An isoleucine on a helix of the target, a bacterial RNA-binding S4 domain-containing protein, sits ringed by hydrophobic side chains of the starting nanobody. All structures here are modeled, so every effect on binding is a prediction rather than a measurement.

Target: MIELQQFLKIVLNVSGGEAKHIIQEGLVYVNGVVETHRSRKLALEDEVEVNLEEVAGQKYRVSDFIEAQ

Starting nanobody: EVQLVESGGGLVQPGRSLTLSCAASGFTVEDYIMGWYRQAPGKQRELVAAIIDEYRIYADSVKGRFTISRDNAKNSIYLQMNSLRPEDTALYYCARGSIYDDVGGWVWGQGTQVTVSS

This is the structural model for those sequences.
Amino acid sequence: MIELQQFLKIVLNVSGGEAKHIIQEGLVYVNGVVETHRSRKLALEDEVEVNLEEVAGQKYRVSDFIEAQ
Amino acid sequence: EVQLVESGGGLVQPGRSLTLSCAASGFTVEDYIMGWYRQAPGKQRELVAAIIDEYRIYADSVKGRFTISRDNAKNSIYLQMNSLRPEDTALYYCARGSIYDDVGGWVWGQGTQVTVSS
Repeated sequence: MIELQQFLKIVLNVSGGEAKHIIQEGLVYVNGVVETHRSRKLALEDEVEVNLEEVAGQKYRVSDFIEAQ
Repeated sequence: EVQLVESGGGLVQPGRSLTLSCAASGFTVEDYIMGWYRQAPGKQRELVAAIIDEYRIYADSVKGRFTISRDNAKNSIYLQMNSLRPEDTALYYCARGSIYDDVGGWVWGQGTQVTVSS
């Protein structure tokens, strides 16, 4: 399963350290709940929200991005 | 030396197809996040498609039209672009990211231009 840090690194086009920082600062919500653990495994039904001005109000549904083999 | 060499860009009419290729050297593509990103004039660089392990990840705007693939024997990735639209016009970059490393940034190719116009 893809981890929260990997997902954000790809979708936001940021470094691993930048993704870690965003998560650990409490700027990331999974299913409406703040997530500070960068290795959180994401299920296809999960919804990720990032509280940054650059992506304000955008929700990322994991299944919209991932195709299973 | 780590290198990414893109090819396959060009000028095409709307509704047509293109295949982009990215030949990698100095590392094994299977061991990394590999992806395609694009940047249109006046816009930020954005995800197009990526492969990590068994997962393929697509931007919503290209899902169902574009397909990313990886050929481990040729150490290459590809982007099959079908049903091209004018809004797909951009400079397309091949990119490598570390799967687990906090420190490593993305490694980028030079980019290949795709222009979709009547």

Numbering is sequential along each chain, not by an antibody scheme. That isoleucine, target Ile10, meets binder Ile33, Leu47, Ile52, Ile57 and Trp106. Each mutant is made from the current lead, initially the starting nanobody.

## Mutant 1

Asp102Tyr and Trp106Pro alter CDR3. Asp102 forms salt bridges with target Lys20 and Arg38 and hydrogen bonds with Gln5 and Gly17. Trp106 rests on target Lys9 and Ile10 and hydrogen-bonds to the Val14 backbone.

Predicted binding is greatly reduced, and no reliable complex emerges. Lost charge pairing, lost aromatic packing or proline's backbone constraint could each contribute.

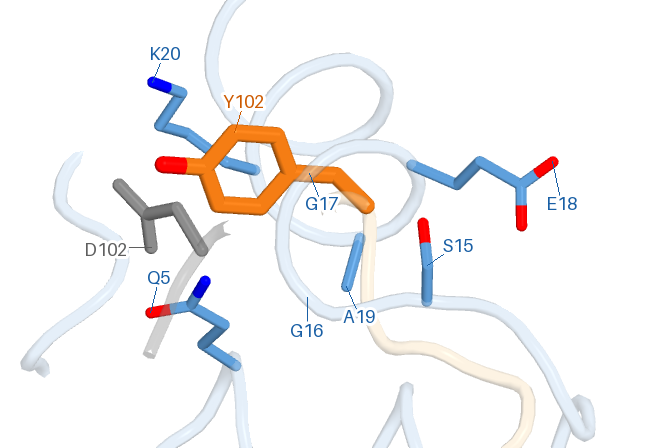
Asp102Tyr overlaid on the earlier pose near target Gln5 and Ser15 through Lys20, with the old side chain gray, the new orange and the target blue. The close-ups each come from a single predicted structure, whose polar contacts are dashed; the text goes by what most predictions agree on, which may be fewer bonds.

## Mutant 2

Asp101Asn changes a CDR3 residue that grazes target Lys9 and Gly16, while Asp102Ala removes its neighbor's salt-bridging group.

The mutant ranks far worse and cannot be placed with confidence. Removing two negative charges plausibly suits this basic patch poorly.

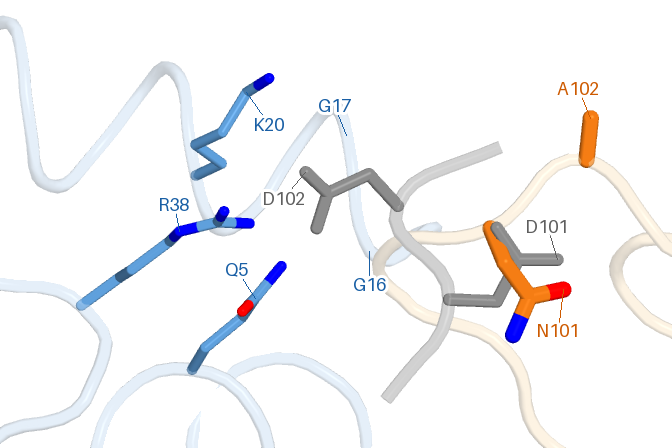
Asp101Asn and Asp102Ala on the earlier pose, near target Gly16, Lys20 and Arg38.

## Mutant 3

Tyr55Ala removes a CDR2 ring that touches target Met1 and Ile66 and hydrogen-bonds to the Met1 backbone. Asp102Glu lengthens the salt-bridging acid.

Predicted binding is essentially unchanged. Ala55 has no lasting contact, suggesting the ring is dispensable. Glu102 loses target Gln5 but keeps both salt bridges and the Gly17 backbone bond, which may suffice.

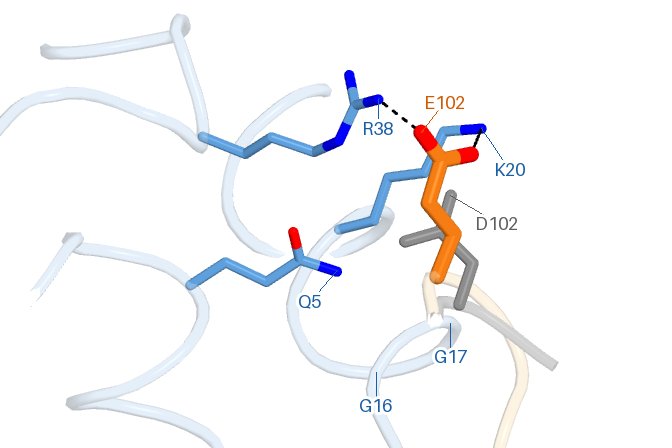
Asp102Glu with target Gln5, Gly17, Lys20 and Arg38.

## Mutant 4

Glu54Ser replaces a CDR2 residue that brushes target Gln69. Gly97Phe adds a ring at a CDR3 position without consistent target contact.

The pair scores far below the current lead, with an uncertain pose. Phenylalanine may crowd the loop's base, though neither swap is tested alone.

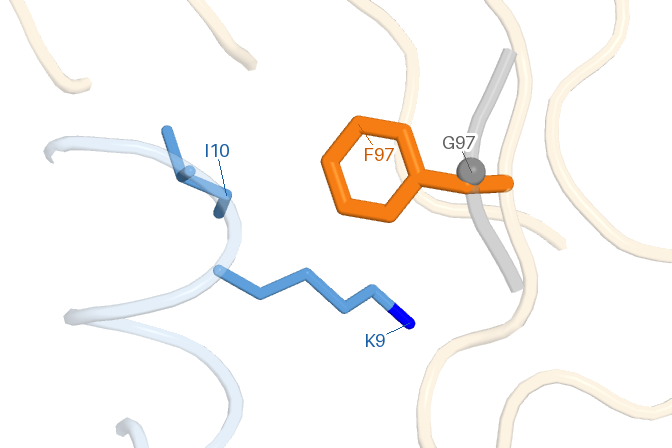
Gly97Phe beside target Lys9 and Ile10.

## Mutant 5

Tyr100Leu swaps a CDR3 ring that only skims target Glu3 and Gln6.

The ranking holds about level. Leu100 makes no persistent contact, while binder Arg56 picks up target Gln69. The ring apparently contributes little.

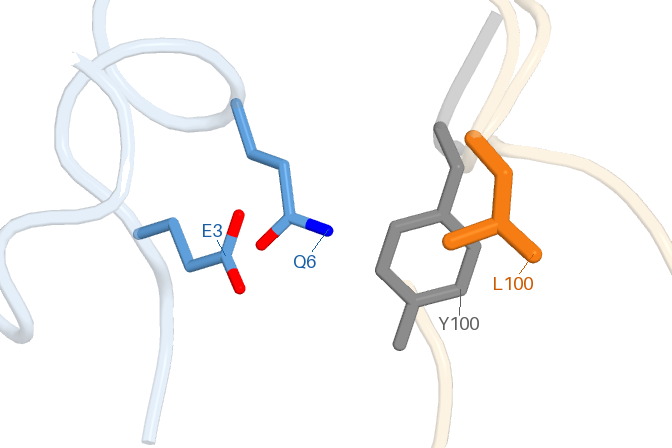
Tyr100Leu near target Glu3 and Gln6.

## Mutant 6

Ile99Gln changes a CDR3 residue whose backbone hydrogen-bonds to target Gln6.

Predicted binding stays about the same. Gln99 only grazes target Gln6 and Lys9, so that bond seems unimportant. The starting nanobody remains the current lead.

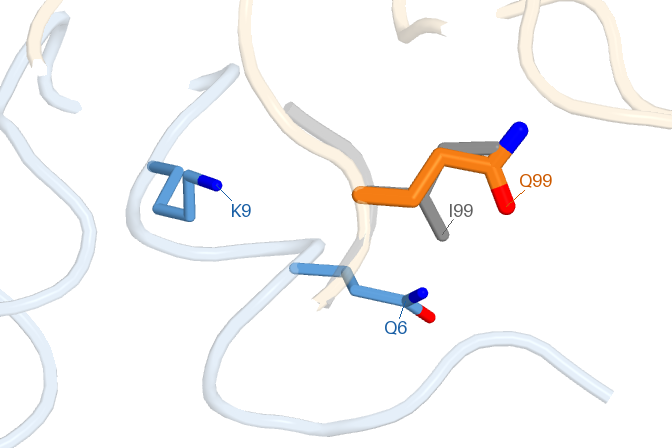
Ile99Gln near target Gln6 and Lys9.

## Mutant 7

Tyr58Trp enlarges a CDR2 residue that pairs backbones with target Phe65 and touches Glu67. Trp106Lys replaces the ring lying over target Lys9 and Ile10.

This mutant ranks far worse and finds no dependable pose. A positive charge beside target Lys9 may be unfavorable, but the bulkier Trp58 could also matter.

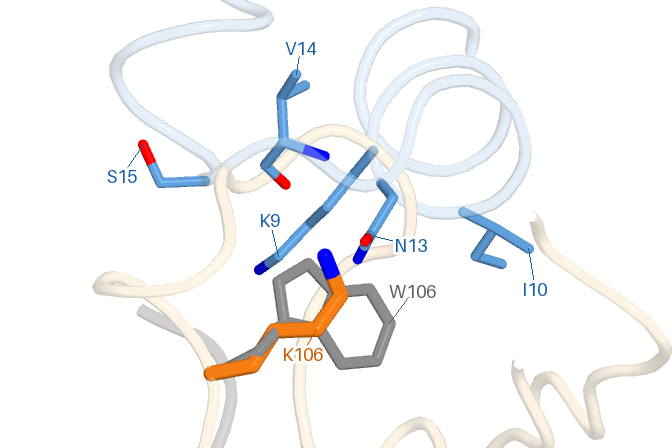
Trp106Lys on the earlier pose, with target Lys9, Ile10 and Val14.

## Mutant 8

Arg56Leu and Ile57Val are neighbors in CDR2. Arg56 pairs backbones with target Glu67, and Ile57 lies against target Ile10 and Phe65.

Predicted binding is improved, and both swaps enter the current lead. Leu56 keeps the backbone bond and adds contact with target Gln69, while Val57 retains both partners. Either the added packing or valine's smaller size could explain the gain.

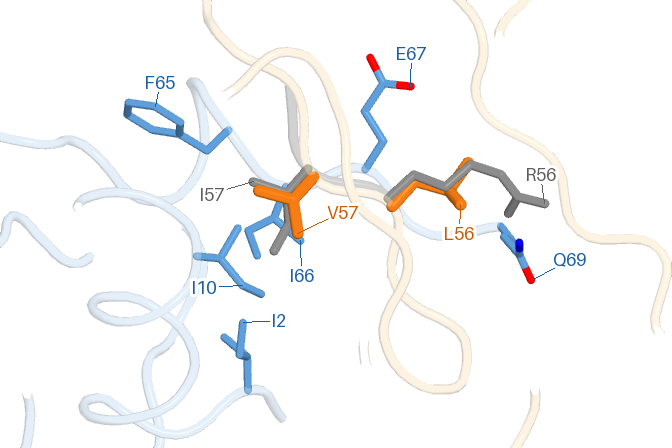
Arg56Leu and Ile57Val with target Ile10, Phe65, Glu67 and Gln69.

## Mutant 9

Ile33Met alters the CDR1 contact with target Ile10. Asp102Tyr replaces an acid that, in the current lead, holds only its backbone bond to target Gly17.

The result scores far below the lead. Met33 touches target Lys9 and Ile10, and binder Tyr55 gains target Ile2, but Tyr102 disengages and Trp106 loses target Ile10. Either swap may unsettle CDR3.

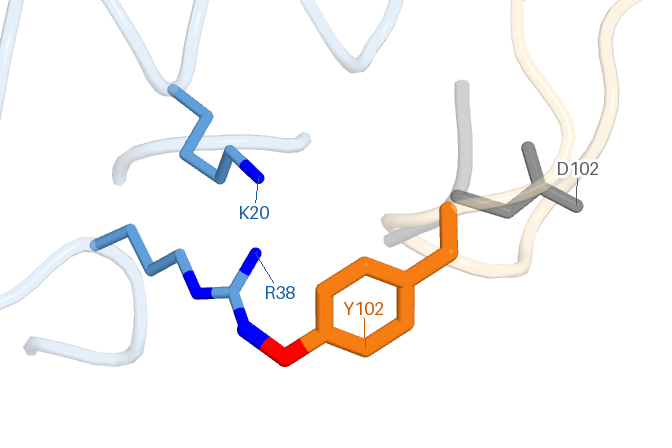
Asp102Tyr with target Lys20 and Arg38.

## Mutant 10

Tyr55Leu replaces the ring that contacts target Met1 and Ile66 and hydrogen-bonds to the Met1 backbone.

It ranks better and becomes the current lead. Leu55 gives up the hydrogen bond and nestles against target Met1 and Ile2. A branched aliphatic side chain seems to fit this hydrophobic patch better.

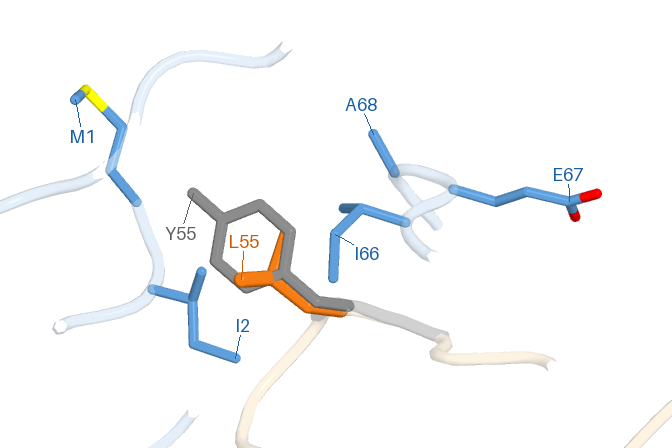
Tyr55Leu among target Met1, Ile2 and Ile66.

## Mutant 11

Asp102Lys reverses a charge now paired with target Arg38 and close to Lys20. Trp106Tyr shrinks the ring covering target Lys9 and Ile10.

Predicted binding is sharply reduced, leaving no trustworthy pose. Charge repulsion and a smaller packing surface are both plausible causes.

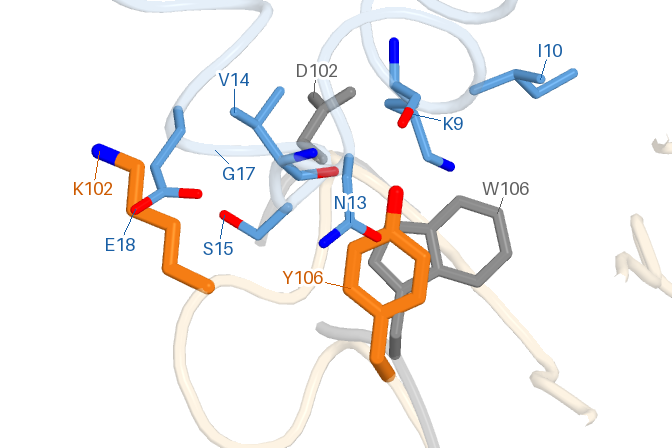
Asp102Lys and Trp106Tyr on the earlier pose, near target Lys9, Ile10 and Gly17.

## Mutant 12

Gly97Asn gives a side chain to the CDR3 glycine, which has no regular target partner.

The mutant scores about level and is not kept. Asn97 lightly brushes target Lys9, Val14 and Ser15. Binder Trp106 gains a hydrogen bond to the target's Lys9 backbone and packing against Val14, without evident benefit.

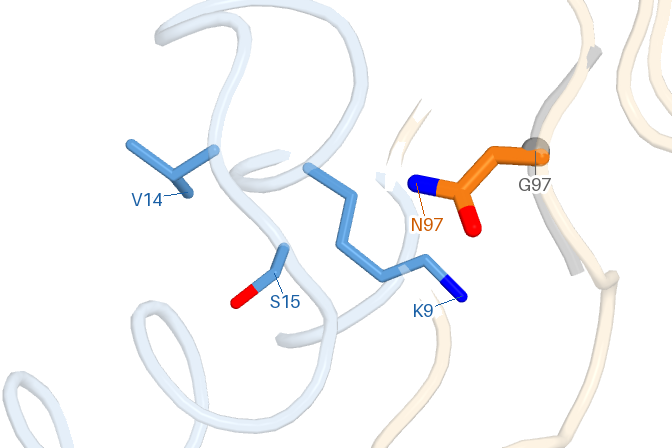
Gly97Asn near target Lys9, Val14 and Ser15.

## Mutant 13

Leu56Val shortens the residue that pairs with target Glu67 and touches Gln69. Asp101Tyr replaces an acid skimming target Gln5, Lys9 and Gly16.

The pair ranks far worse, and its placement is unreliable. The modest side-chain contacts at stake do not explain so large a drop.

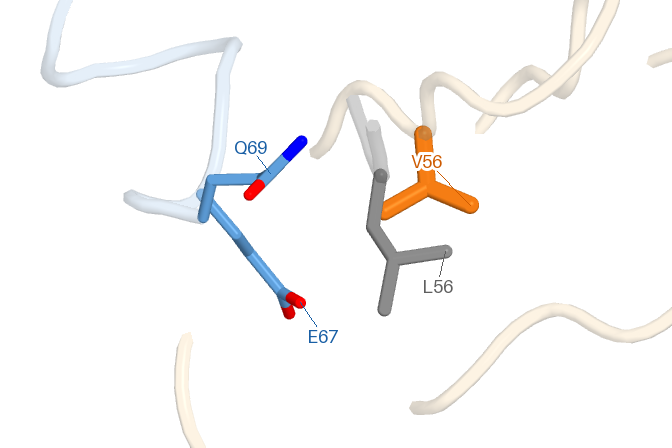
Leu56Val beside target Glu67 and Gln69.

## Mutant 14

Leu55Glu puts a charge where leucine meets target Met1 and Ile2. Val57Ile enlarges a residue now touching target Ile10, Phe65 and Ile66.

Predicted binding is reduced. Glu55 trades its packing for a hydrogen bond to the target's Met1 backbone. Ile57 loses target Ile66 and binder Lys63 loses target Asp64, although binder Ala50 gains Ile10. Poorer hydrophobic fit at either swapped position may be responsible.

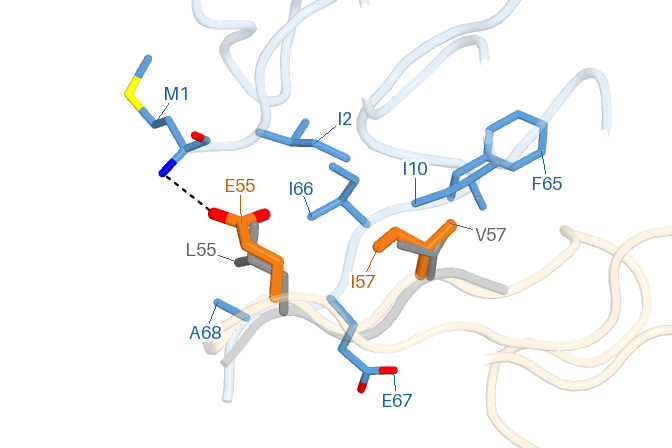
Leu55Glu and Val57Ile with target Met1, Ile2, Ile10 and Phe65.

## Mutant 15

Leu55Ile reshapes the side chain against target Met1 and Ile2, and Gly97Asn again replaces the unengaged glycine.

This mutant scores above the current lead and replaces it. Ile55 keeps both partners and adds target Ile66. Asn97 and Trp106 behave as in mutant 12, and binder Ala50 reaches target Ile10. Since Gly97Asn alone is neutral, Ile55 is the likelier contributor, though the two may cooperate.

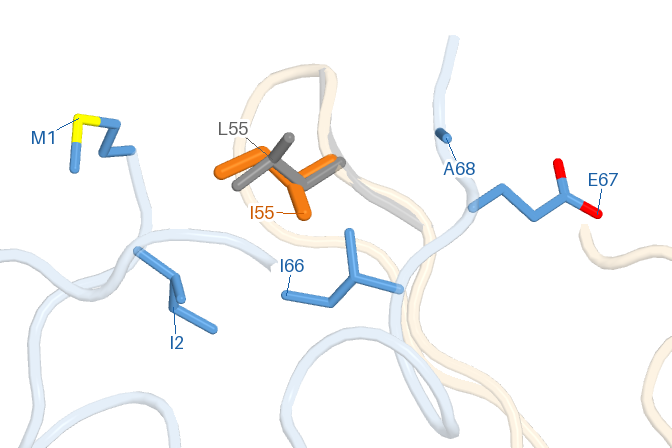
Leu55Ile among target Met1, Ile2 and Ile66.

## Mutant 16

Ile52Gln makes a CDR2 contact with target Gln6 polar. Asp102Thr neutralizes an acid that now only grazes target Gln5, Gly16 and Gly17.

Predicted binding is greatly reduced. Gln52 scarcely reaches target Gln6 and Ile10, and Thr102 just brushes target Gly17. Looser packing or lost longer-range attraction may contribute, but the contacts explain little.

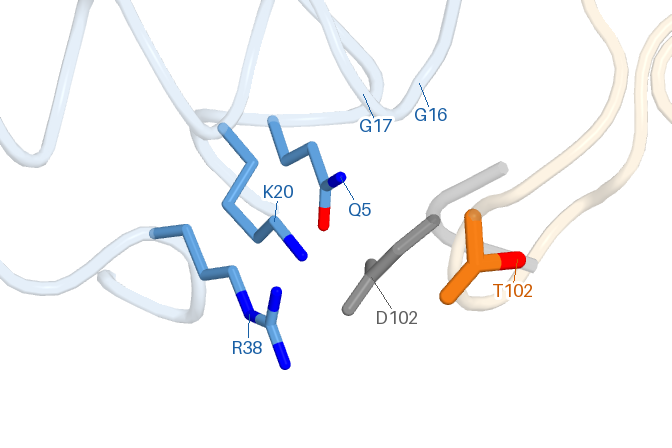
Asp102Thr with target Gln5, Gly17, Lys20 and Arg38.

## Mutant 17

Ile55Met puts an unbranched chain where isoleucine touches target Met1, Ile2 and Ile66.

The swap ranks worse and is dropped. Met55 keeps the first two partners but loses target Ile66, suggesting that a compact, branched shape fills this patch better.

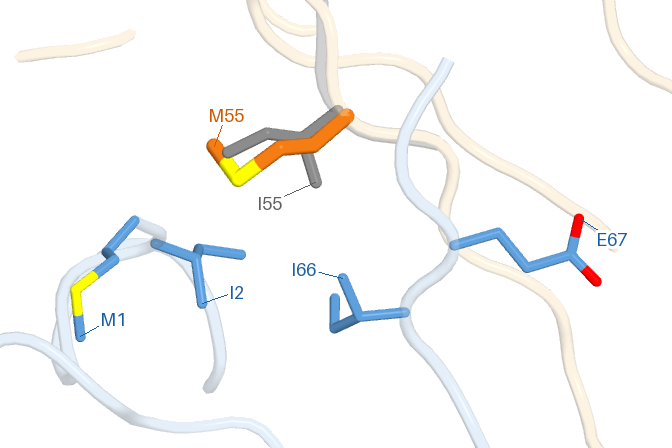
Ile55Met among target Met1, Ile2 and Ile66.

## What the target wants

Mutant 15 is the best overall, carrying Tyr55Ile, Arg56Leu, Ile57Val and Gly97Asn. It ranks far better than the start, with a confidently modeled interface.

Final nanobody: EVQLVESGGGLVQPGRSLTLSCAASGFTVEDYIMGWYRQAPGKQRELVAAIIDEILVYADSVKGRFTISRDNAKNSIYLQMNSLRPEDTALYYCARNSIYDDVGGWVWGQGTQVTVSS

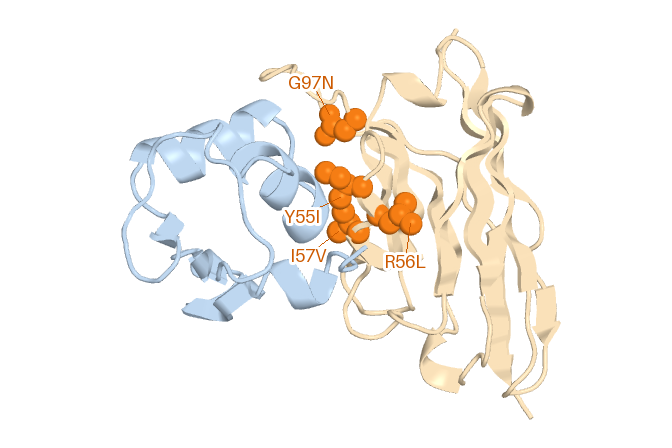
The final complex, with the target pale blue, the binder pale orange and side chains that differ from the start as orange spheres.

The predictions favor a hydrophobic collar around target Ile10, built from binder Ile33, Leu47, Ala50, Val57 and Trp106, with Ile52 nearby on target Gln6. Binder Tyr37, Trp106 and Trp108 meet target Asn13. Backbone hydrogen bonds join binder Tyr58 to target Phe65 and binder Gly104 to target Gly16.

The clearest preference is at binder position 55, where a branched aliphatic residue, isoleucine in the best design, faces target Met1, Ile2 and Ile66. Binder Leu56 and Val57 are favored as a pair, while positions 97, 99 and 100 tolerate asparagine, glutamine and leucine respectively.

The predictions also favor keeping tryptophan at binder position 106 and an acid at 102, although the final model shows no steady salt bridge there. Every mutant lacking either ranks far worse, as do those with an aromatic ring at 97 or 101. All of these carry a second swap, so they mark changes to avoid without isolating the cost of each.